The target is a DUF2442 domain-containing protein from Coriobacteriia, possibly a single domain of the full protein.

Target sequence: MFIKDGIAYAGEPVSGVKVIDAKVVNDLSMLVTFSTGETRLFDAAYLTKLPAFESLANRSVFDAFKIDRGVVTWNDGDIDVAPQEMYVKSFKYETVA

The starting design is an 81-residue minibinder: GWRIELYEDGKLIRAEDYPYASIMAVAKFLMEVLGVYDEDAFIAMPADSPNALKVRFAGYLFLVENDPKERKYRIYLLSKN

Predicted complex (target, then binder):
């Protein structure tokens, strides 16, 4: 929350988002259900280009994710993705085709 | 690398090579093909196969099939608005 012109503004509508549930689908992608009620398709391939996330290219690591207090984590918490990052980088997904 | 192929009426009409498998690469491919650069217009949907997705983009519906053995995505145009 920030103040401008004497008026308090809420952050972006997705601010404070948490991960409720996740499921690995296809290679290096996840269907992620967020606290907004939305399920979105998150493609993690871009993360594997970053040094801190390179191990996610290994499916045994990627598939072994956990959700810890609304945050998707890997390697016992050594790797995580901020839920807001996961939300803004994901694609819209419709559960009925 | 990986290859993305677009088919219309059974005919290959466009193909590009990419360094890795990703839905983001499929989205970029379709944006370039259709000249529409709006990620929020890309809507993924379930398909009848675990290696496939339906995608709505730019007024079109596509079937996107992932073939990891051949390291390619095959995209089929299903309908136009």
């Amino acid at each position: 929350m920030f103040i401008k012109d004497g008026i308090a503004y809420a952050g972006e509508p997705v601010s404070g988002v948490k991960v409720i549930d996740a499921k690995v689908v296809n290679d290096l992608s996840m269907l992620v259900t967020f606290s907004t009620g939305e399920t979105r398709l998150f493609d993690a391939a871009y993360l594997t280009k970053l040094p801190a996330f390179e191990s996610l290219a290994n499916r045994s690591v990627f598939d072994a994710f956990k959700i810890d207090r609304g945050v998707v984590t890997w390697n016992d918490g050594d790797i995580d993705v901020a839920p807001q990052e996961m939300y803004v980088k994901s694609f819209k997904y419709e559960t009925v085709a | 690398g990986w290859r993305i192929e677009l088919y219309e009426d059974g005919k290959l009409i466009r193909a590009e090579d990419y360094p890795y498998a990703s839905i983001m690469a499929v989205a970029k491919f379709l944006m370039e093909v259709l000249g529409v650069y709006d990620e929020d217009a890309f809507i993924a949907m379930p398909a009848d196969s675990p290696n496939a997705l339906k995608v709505r983009f730019a007024g079109y519906l596509f079937l996107v099939e992932n073939d990891p053995k051949e390291r390619k995505y095959r995209i089929y145009l299903l309908s136009k608005n």

The site on the target combines a strand carrying R40, L41 and D43, a helix carrying A45 and K49, and a loop near the C terminus that includes F91 through T95. The binder meets it with its first helix, its third strand and nearby loops. All structures and outcomes here are computed, with effects on binding read from models of the complex rather than measured. Below, target residues are always identified as such; all other residues, and all mutations, belong to the binder.

## Round 1

Problem: A27, in the first helix, touches target F91. A44, in the third strand, touches target Y93 and makes backbone hydrogen bonds with target K92 and E94. What does A27R/A44P do?

Solution: The pair is predicted to be tolerated, and the starting design remains the current lead. R27 still touches target F91. P44 contacts target L41, F91 and Y93 but, lacking an amide hydrogen, loses the bond to target K92. Added packing and a new salt bridge from R56 to target E94 may offset that loss.

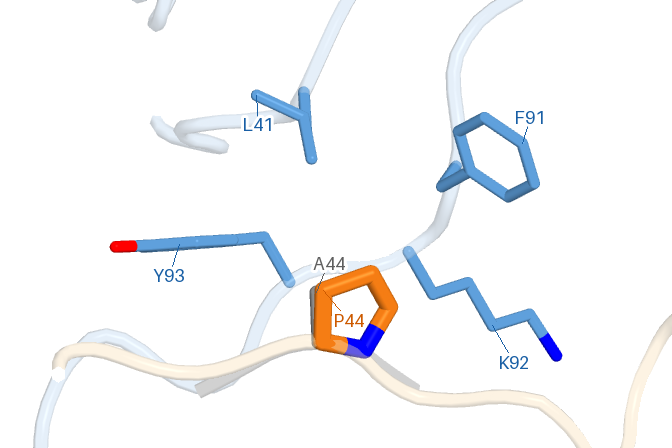
A44P beside target L41, F91, K92 and Y93, with the old side chain gray, the new one orange and target residues blue. The close-ups each come from a single predicted structure, whose polar contacts are dashed; only those that persist from model to model count as bonds in the text.

## Round 2

Problem: Loop residue Y20 lies against target A45 and K49, hydrogen-bonding to the lysine, and A44 pairs with the target backbone. On later strands, K54 grazes target A97 and I75 has no lasting contact. How does Y20E/A44P/K54R/I75V fare?

Solution: Computed binding is about level, so nothing is carried forward. E20 forms a salt bridge with target K49, plausibly compensating for the missing ring, while P44 again trades a hydrogen bond for packing.

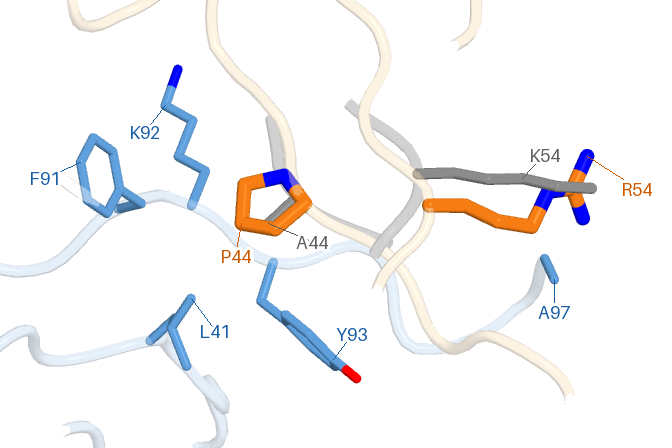
A44P and K54R with target L41, F91, K92, Y93 and A97.

## Round 3

Problem: A27 meets target F91, and third-strand I43 rests on target K92 and E94. Strand residues L53 and N66 only brush the area around target N26. What follows from A27F/I43R/L53S/N66K?

Solution: The variant is predicted to bind far worse and is dropped. It cannot be placed reliably on the target, so there are no contacts to show which mutation is responsible.

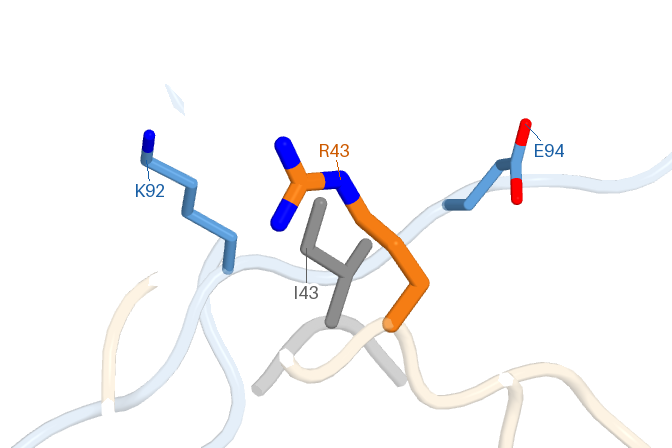
I43R with target K92 and E94.

## Round 4

Problem: Loop residue A21 skims target A45. Along the third strand and just beyond, I43 touches target K92 and E94, M45 target E94 and A97, and P46 target Y93 and T95. What about A21Y/I43A/M45I/P46I?

Solution: Computed binding falls steeply, and the current lead stands. No dependable complex emerges; altering three residues along the target loop may disturb the backbone pairing.

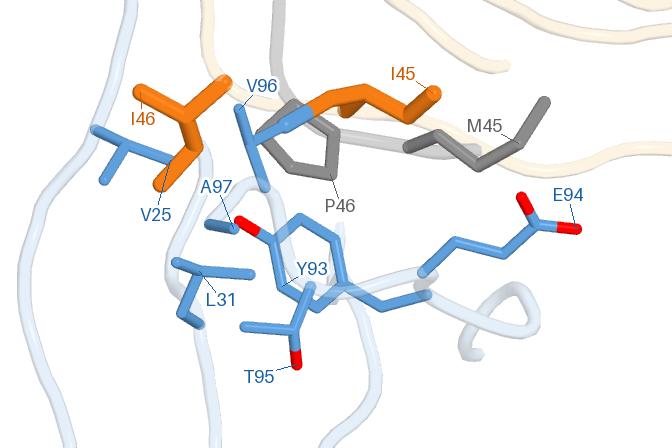
P46I and M45I near target Y93, E94, T95, V96 and A97.

## Round 5

Problem: A44 sits against target Y93, and M45 against target E94 and A97. What is the effect of A44E/M45L?

Solution: The pair is predicted to be severely damaging and is discarded. The binding geometry is uncertain, but a carboxylate facing the largely nonpolar target L41, F91 and Y93 would probably be costly to bury. M45L may also contribute.

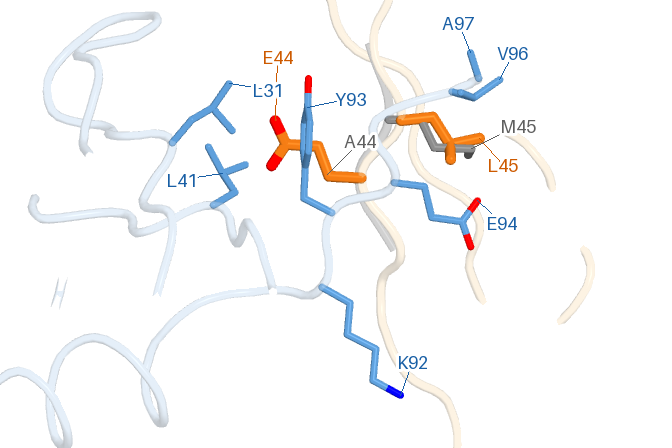
A44E and M45L, laid onto the earlier design's pose, near target L41, Y93, E94 and A97.

## Round 6

Problem: Y20 contacts target A45 and K49, while S22, in the same loop, hardly reaches target D43 and A45. How does Y20Q/S22I compare?

Solution: Predicted binding hardly moves, and the current lead is retained. Q20 hydrogen-bonds to target T48 and the backbone of target A45, and I22 packs against target D43 and A45, though M45 leaves target E94. A long polar side chain seems able to stand in for Y20.

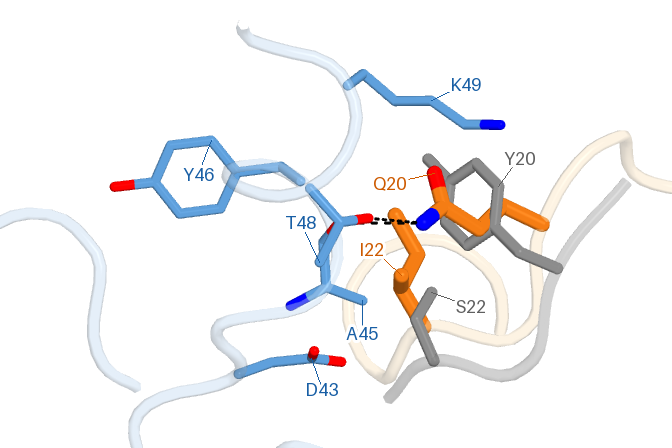
Y20Q and S22I with target D43, A45, Y46, T48 and K49.

## Round 7

Problem: Of two loop residues, E39 has no stable target contact and N51 only grazes target N26. What does E39M/N51D do?

Solution: The pair is predicted to be advantageous, and this variant becomes the current lead. M39 settles against target F91 and neighboring D40 against target K92, while D51 makes no lasting contact. A flexible nonpolar chain covering the aromatic ring is the likelier cause, although neither mutation is tested alone.

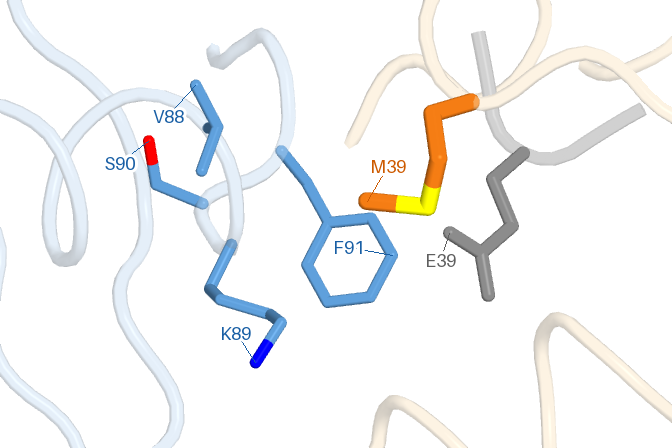
E39M with target V88, K89, S90 and F91.

## Round 8

Problem: Y20 touches target K49, loop residue F42 touches target F91, and both A44 and P46 touch target Y93. What happens with Y20L/F42S/A44H/P46M?

Solution: Computed binding goes down sharply, so the set is left behind. No trustworthy arrangement is found. Serine may give up nonpolar cover of target F91, but the other mutations could matter as much.

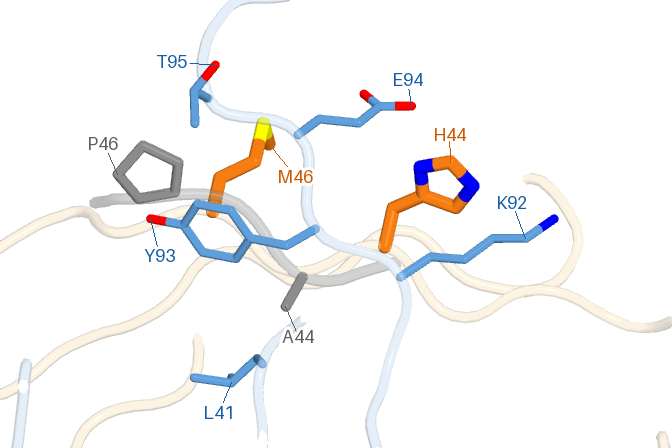
A44H and P46M, placed on the earlier design's pose, with target L41, K92, Y93, E94 and T95.

## Round 9

Problem: S22 lies at the edge of target D43, and D40 forms a salt bridge with target R40. F42 contacts target F91, and L53 target L41. How does S22R/D40T/F42Q/L53M fare?

Solution: It is predicted to bind much worse and is not kept. Its position on the target is unresolved. Removing the charge at 40 and making 42 polar are both plausible costs.

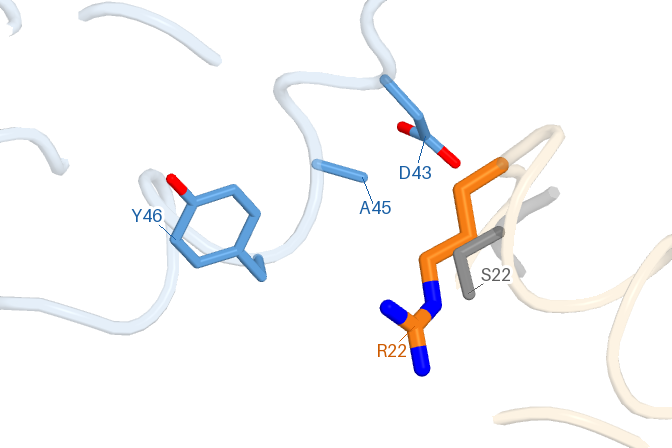
S22R with target D43, A45 and Y46.

## Round 10

Problem: A27 and M39 both touch target F91, D40 engages target R40 and K92, and A44 meets target Y93. What comes of A27Y/M39I/D40E/A44F?

Solution: The combination is predicted to be strongly damaging, leaving the current lead in place. F44 reaches target L41, F91 and Y93 with its backbone bonds intact, and E40 shifts the salt bridge to target K92. Y27 touches target F91, but I39 and F42 do not. Crowding around that ring may displace the binder loop, though no single mutation can be blamed.

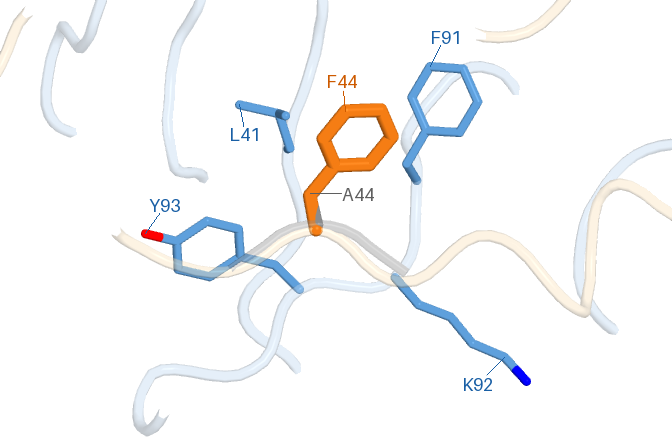
A44F, with the old binder laid onto the new pose, beside target L41, F91, K92 and Y93.

## Round 11

Problem: A25, in the first helix, makes no steady contact with the target, and F42 leans on target F91. What is the effect of A25L/F42L?

Solution: Computed binding goes up, and both mutations join E39M/N51D in the current lead. L42 keeps the contact with target F91, and L25 stays off the interface. S22 gains a hydrogen bond to target D43 and M24 reaches target K89, while I23 leaves target L41. Either leucine might adjust how the helix sits.

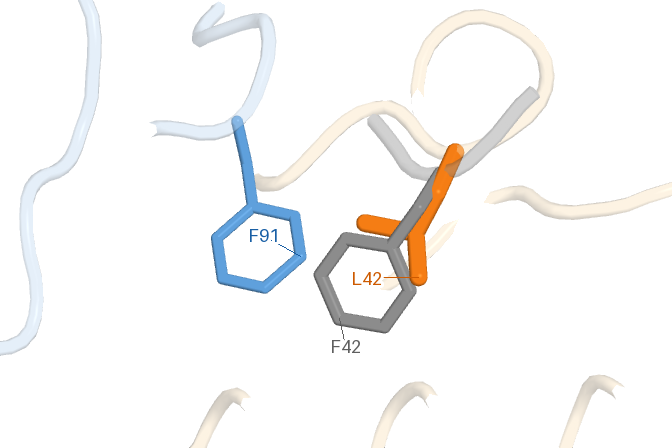
F42L beside target F91, with the old binder superimposed on the new pose.

## Round 12

Problem: Y20 now contacts target A45, Y46 and K49, and M39 contacts target A8, Y9 and F91. L42 touches target F91, and L53 target L41. What about Y20I/M39F/L42A/L53F?

Solution: Predicted binding is far weaker, and the variant is set aside. F39 and A42 still touch target F91, but position 39 loses a backbone hydrogen bond with target A8, I20 misses target A45, and F53 leaves the interface. Several losses may add up, suggesting that shape matters alongside nonpolar character.

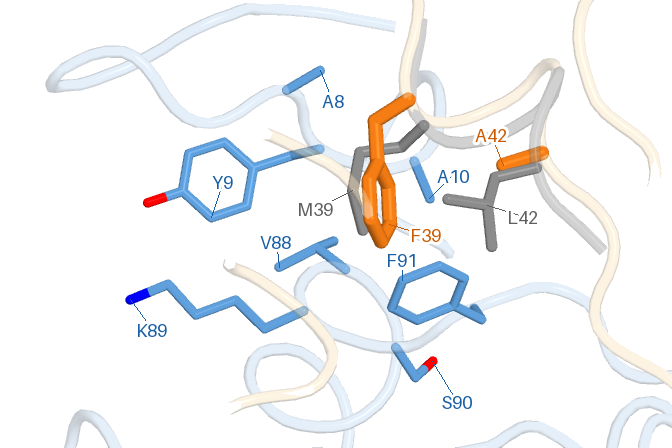
M39F and L42A near target A8, Y9, S90 and F91.

## Round 13

Problem: I43 lies across target K92 and E94, and P46 rests on target Y93 and T95. What does I43K/P46H do?

Solution: Computed binding drops a long way, so neither mutation is adopted. K43 still lies along target K92, Y93 and E94, whereas H46 replaces the proline's packing with a backbone hydrogen bond to target Y93. Losing the rigid ring may loosen the strand's end, and lysine beside target K92 may add repulsion.

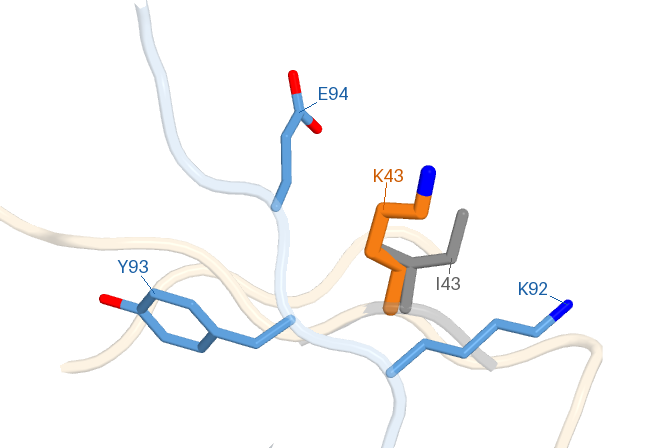
I43K with target K92, Y93 and E94.

## Round 14

Problem: W2, in the first strand, has no regular target contact. Y20 covers target A45, Y46 and K49, and M39 and L42 share target F91. How does W2Y/Y20G/M39E/L42F compare?

Solution: The set is predicted to be highly damaging and is rejected. F42 still meets target F91, but G20 and E39 hold no steady contacts, and D40 and L53 lose packing too. Stripping nonpolar contact from two separate loops is a likely explanation.

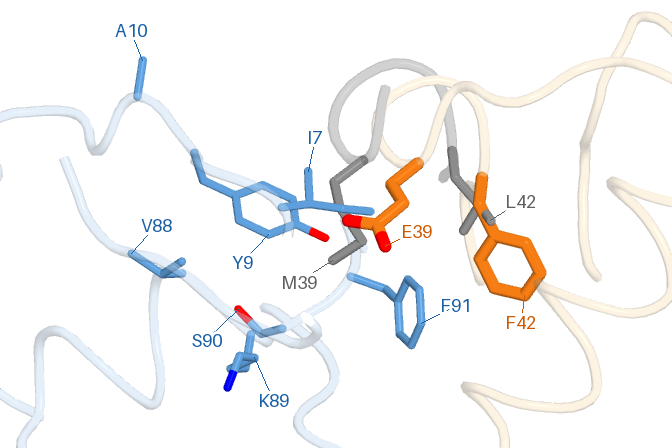
M39E and L42F near target Y9, K89, S90 and F91.

## Round 15

Problem: Y20 again starts on the target helix, M39 and L42 on target F91, and A44 paired with target K92 and E94. What follows from Y20Q/M39E/L42F/A44P?

Solution: The variant is predicted to bind far worse, and the current lead holds. Q20 hydrogen-bonds to target T48 and K49, P44 loses the bond to target K92, and E39 disengages. Because Y20Q and A44P appear in tolerated variants earlier, suspicion falls mainly on the reversions at 39 and 42.

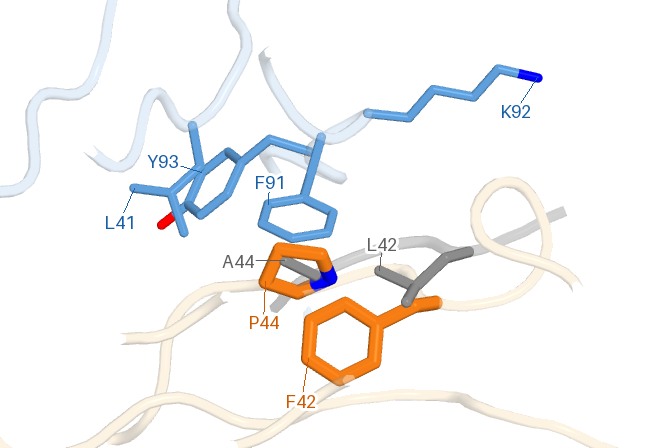
A44P and L42F with target L41, F91, K92 and Y93.

## Round 16

Problem: Y20 spans target A45, Y46 and K49, and M31, in the first helix, touches target I7. What happens with Y20A/M31L?

Solution: There is a large fall in computed binding, and the pair is dropped. A20 scarcely reaches target K49, L31 loses target I7, and S22 no longer bonds to target D43. Alanine may be too short to replace tyrosine as glutamate or glutamine can, but M31L could share responsibility.

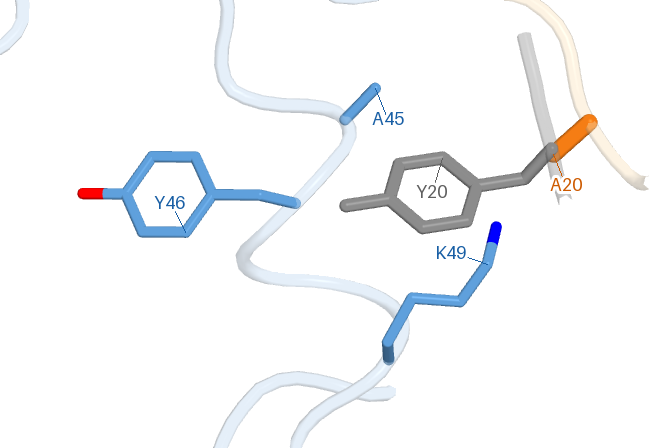
Y20A with target A45, Y46 and K49.

## Round 17

Problem: L42 sits against target F91, and L53 against target L41. How does L42R/L53E fare?

Solution: These mutations are predicted to be very damaging and are not retained. No reliable complex is modelled. Both put charges where leucines meet nonpolar target side chains, which probably cannot repay the cost of shedding water.

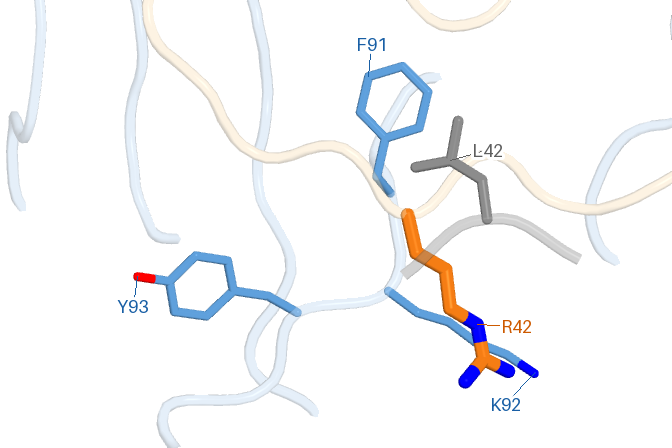
L42R, overlaid on the earlier design's pose, with target F91, K92 and Y93.

## Round 18

Problem: K28, in the first helix, touches target I7, and A44 makes only its backbone bonds with target K92 and E94. Strand residues K54 and Y76 have no persistent contacts. What does K28E/A44F/K54S/Y76R do?

Solution: The variant is predicted to bind better and becomes the current lead. F44 packs against target L41, F91 and Y93 while keeping both backbone bonds, which proline cannot do. L53 leaves target L41, and E28, S54 and R76 make no steady contacts. F44 is the likeliest contributor, although it is not isolated, and round 10 suggests that its value depends on its neighbors.

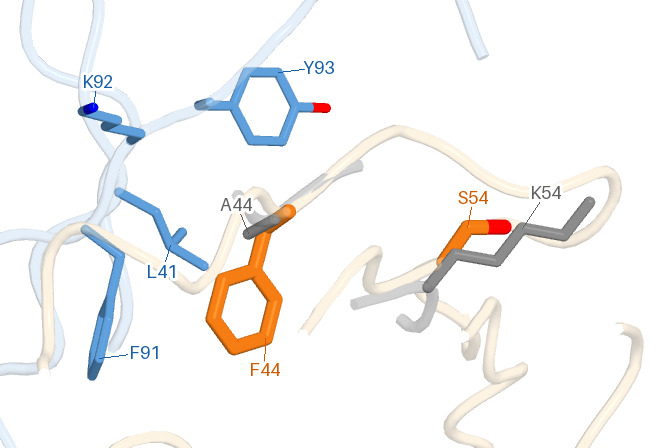
A44F and K54S with target L41, F91, K92 and Y93.

## What the predictions favor

The best design overall carries A25L/K28E/E39M/F42L/A44F/N51D/K54S/Y76R. It is predicted to bind far better than the start, with a confidently modelled interface.

Final sequence: GWRIELYEDGKLIRAEDYPYASIMLVAEFLMEVLGVYDMDALIFMPADSPDALSVRFAGYLFLVENDPKERKYRIRLLSKN

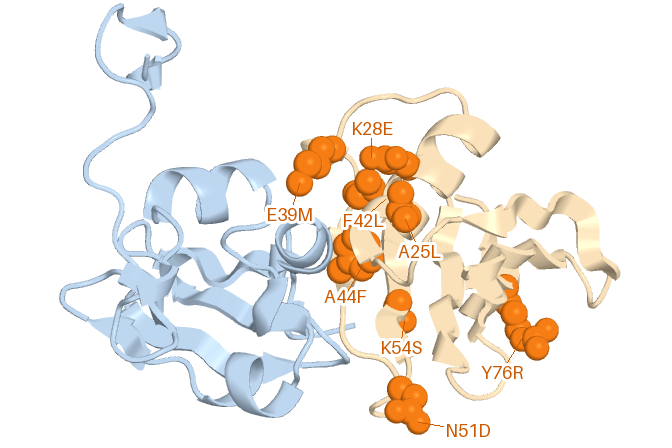
The whole final complex, with the target pale blue, the binder pale orange and side chains that differ from the start as orange spheres.

The predictions favor a binder that pairs its backbone at position 44 with target K92 and E94 and surrounds target F91 with nonpolar side chains. I23, M24 and a small A27 supply these from the helix, with methionine at 39, leucine at 42 and phenylalanine at 44 completing the cover. I43, M45 and P46 line the target loop. Polar contacts border this patch: S22 and the start of the helix hydrogen-bond to target D43, and D40 forms a salt bridge with target R40. Position 20 appears to need a side chain that engages target K49, such as tyrosine, glutamine or glutamate.

The predictions disfavor charge at 39, 42 or 44, small or polar residues at 42, glycine or alanine at 20, and replacement of I43 or P46. Nonpolar character alone seems insufficient, since variants with isoleucine or phenylalanine at 39 are also predicted to bind worse. Every round combines mutations, so each of these preferences remains an inference.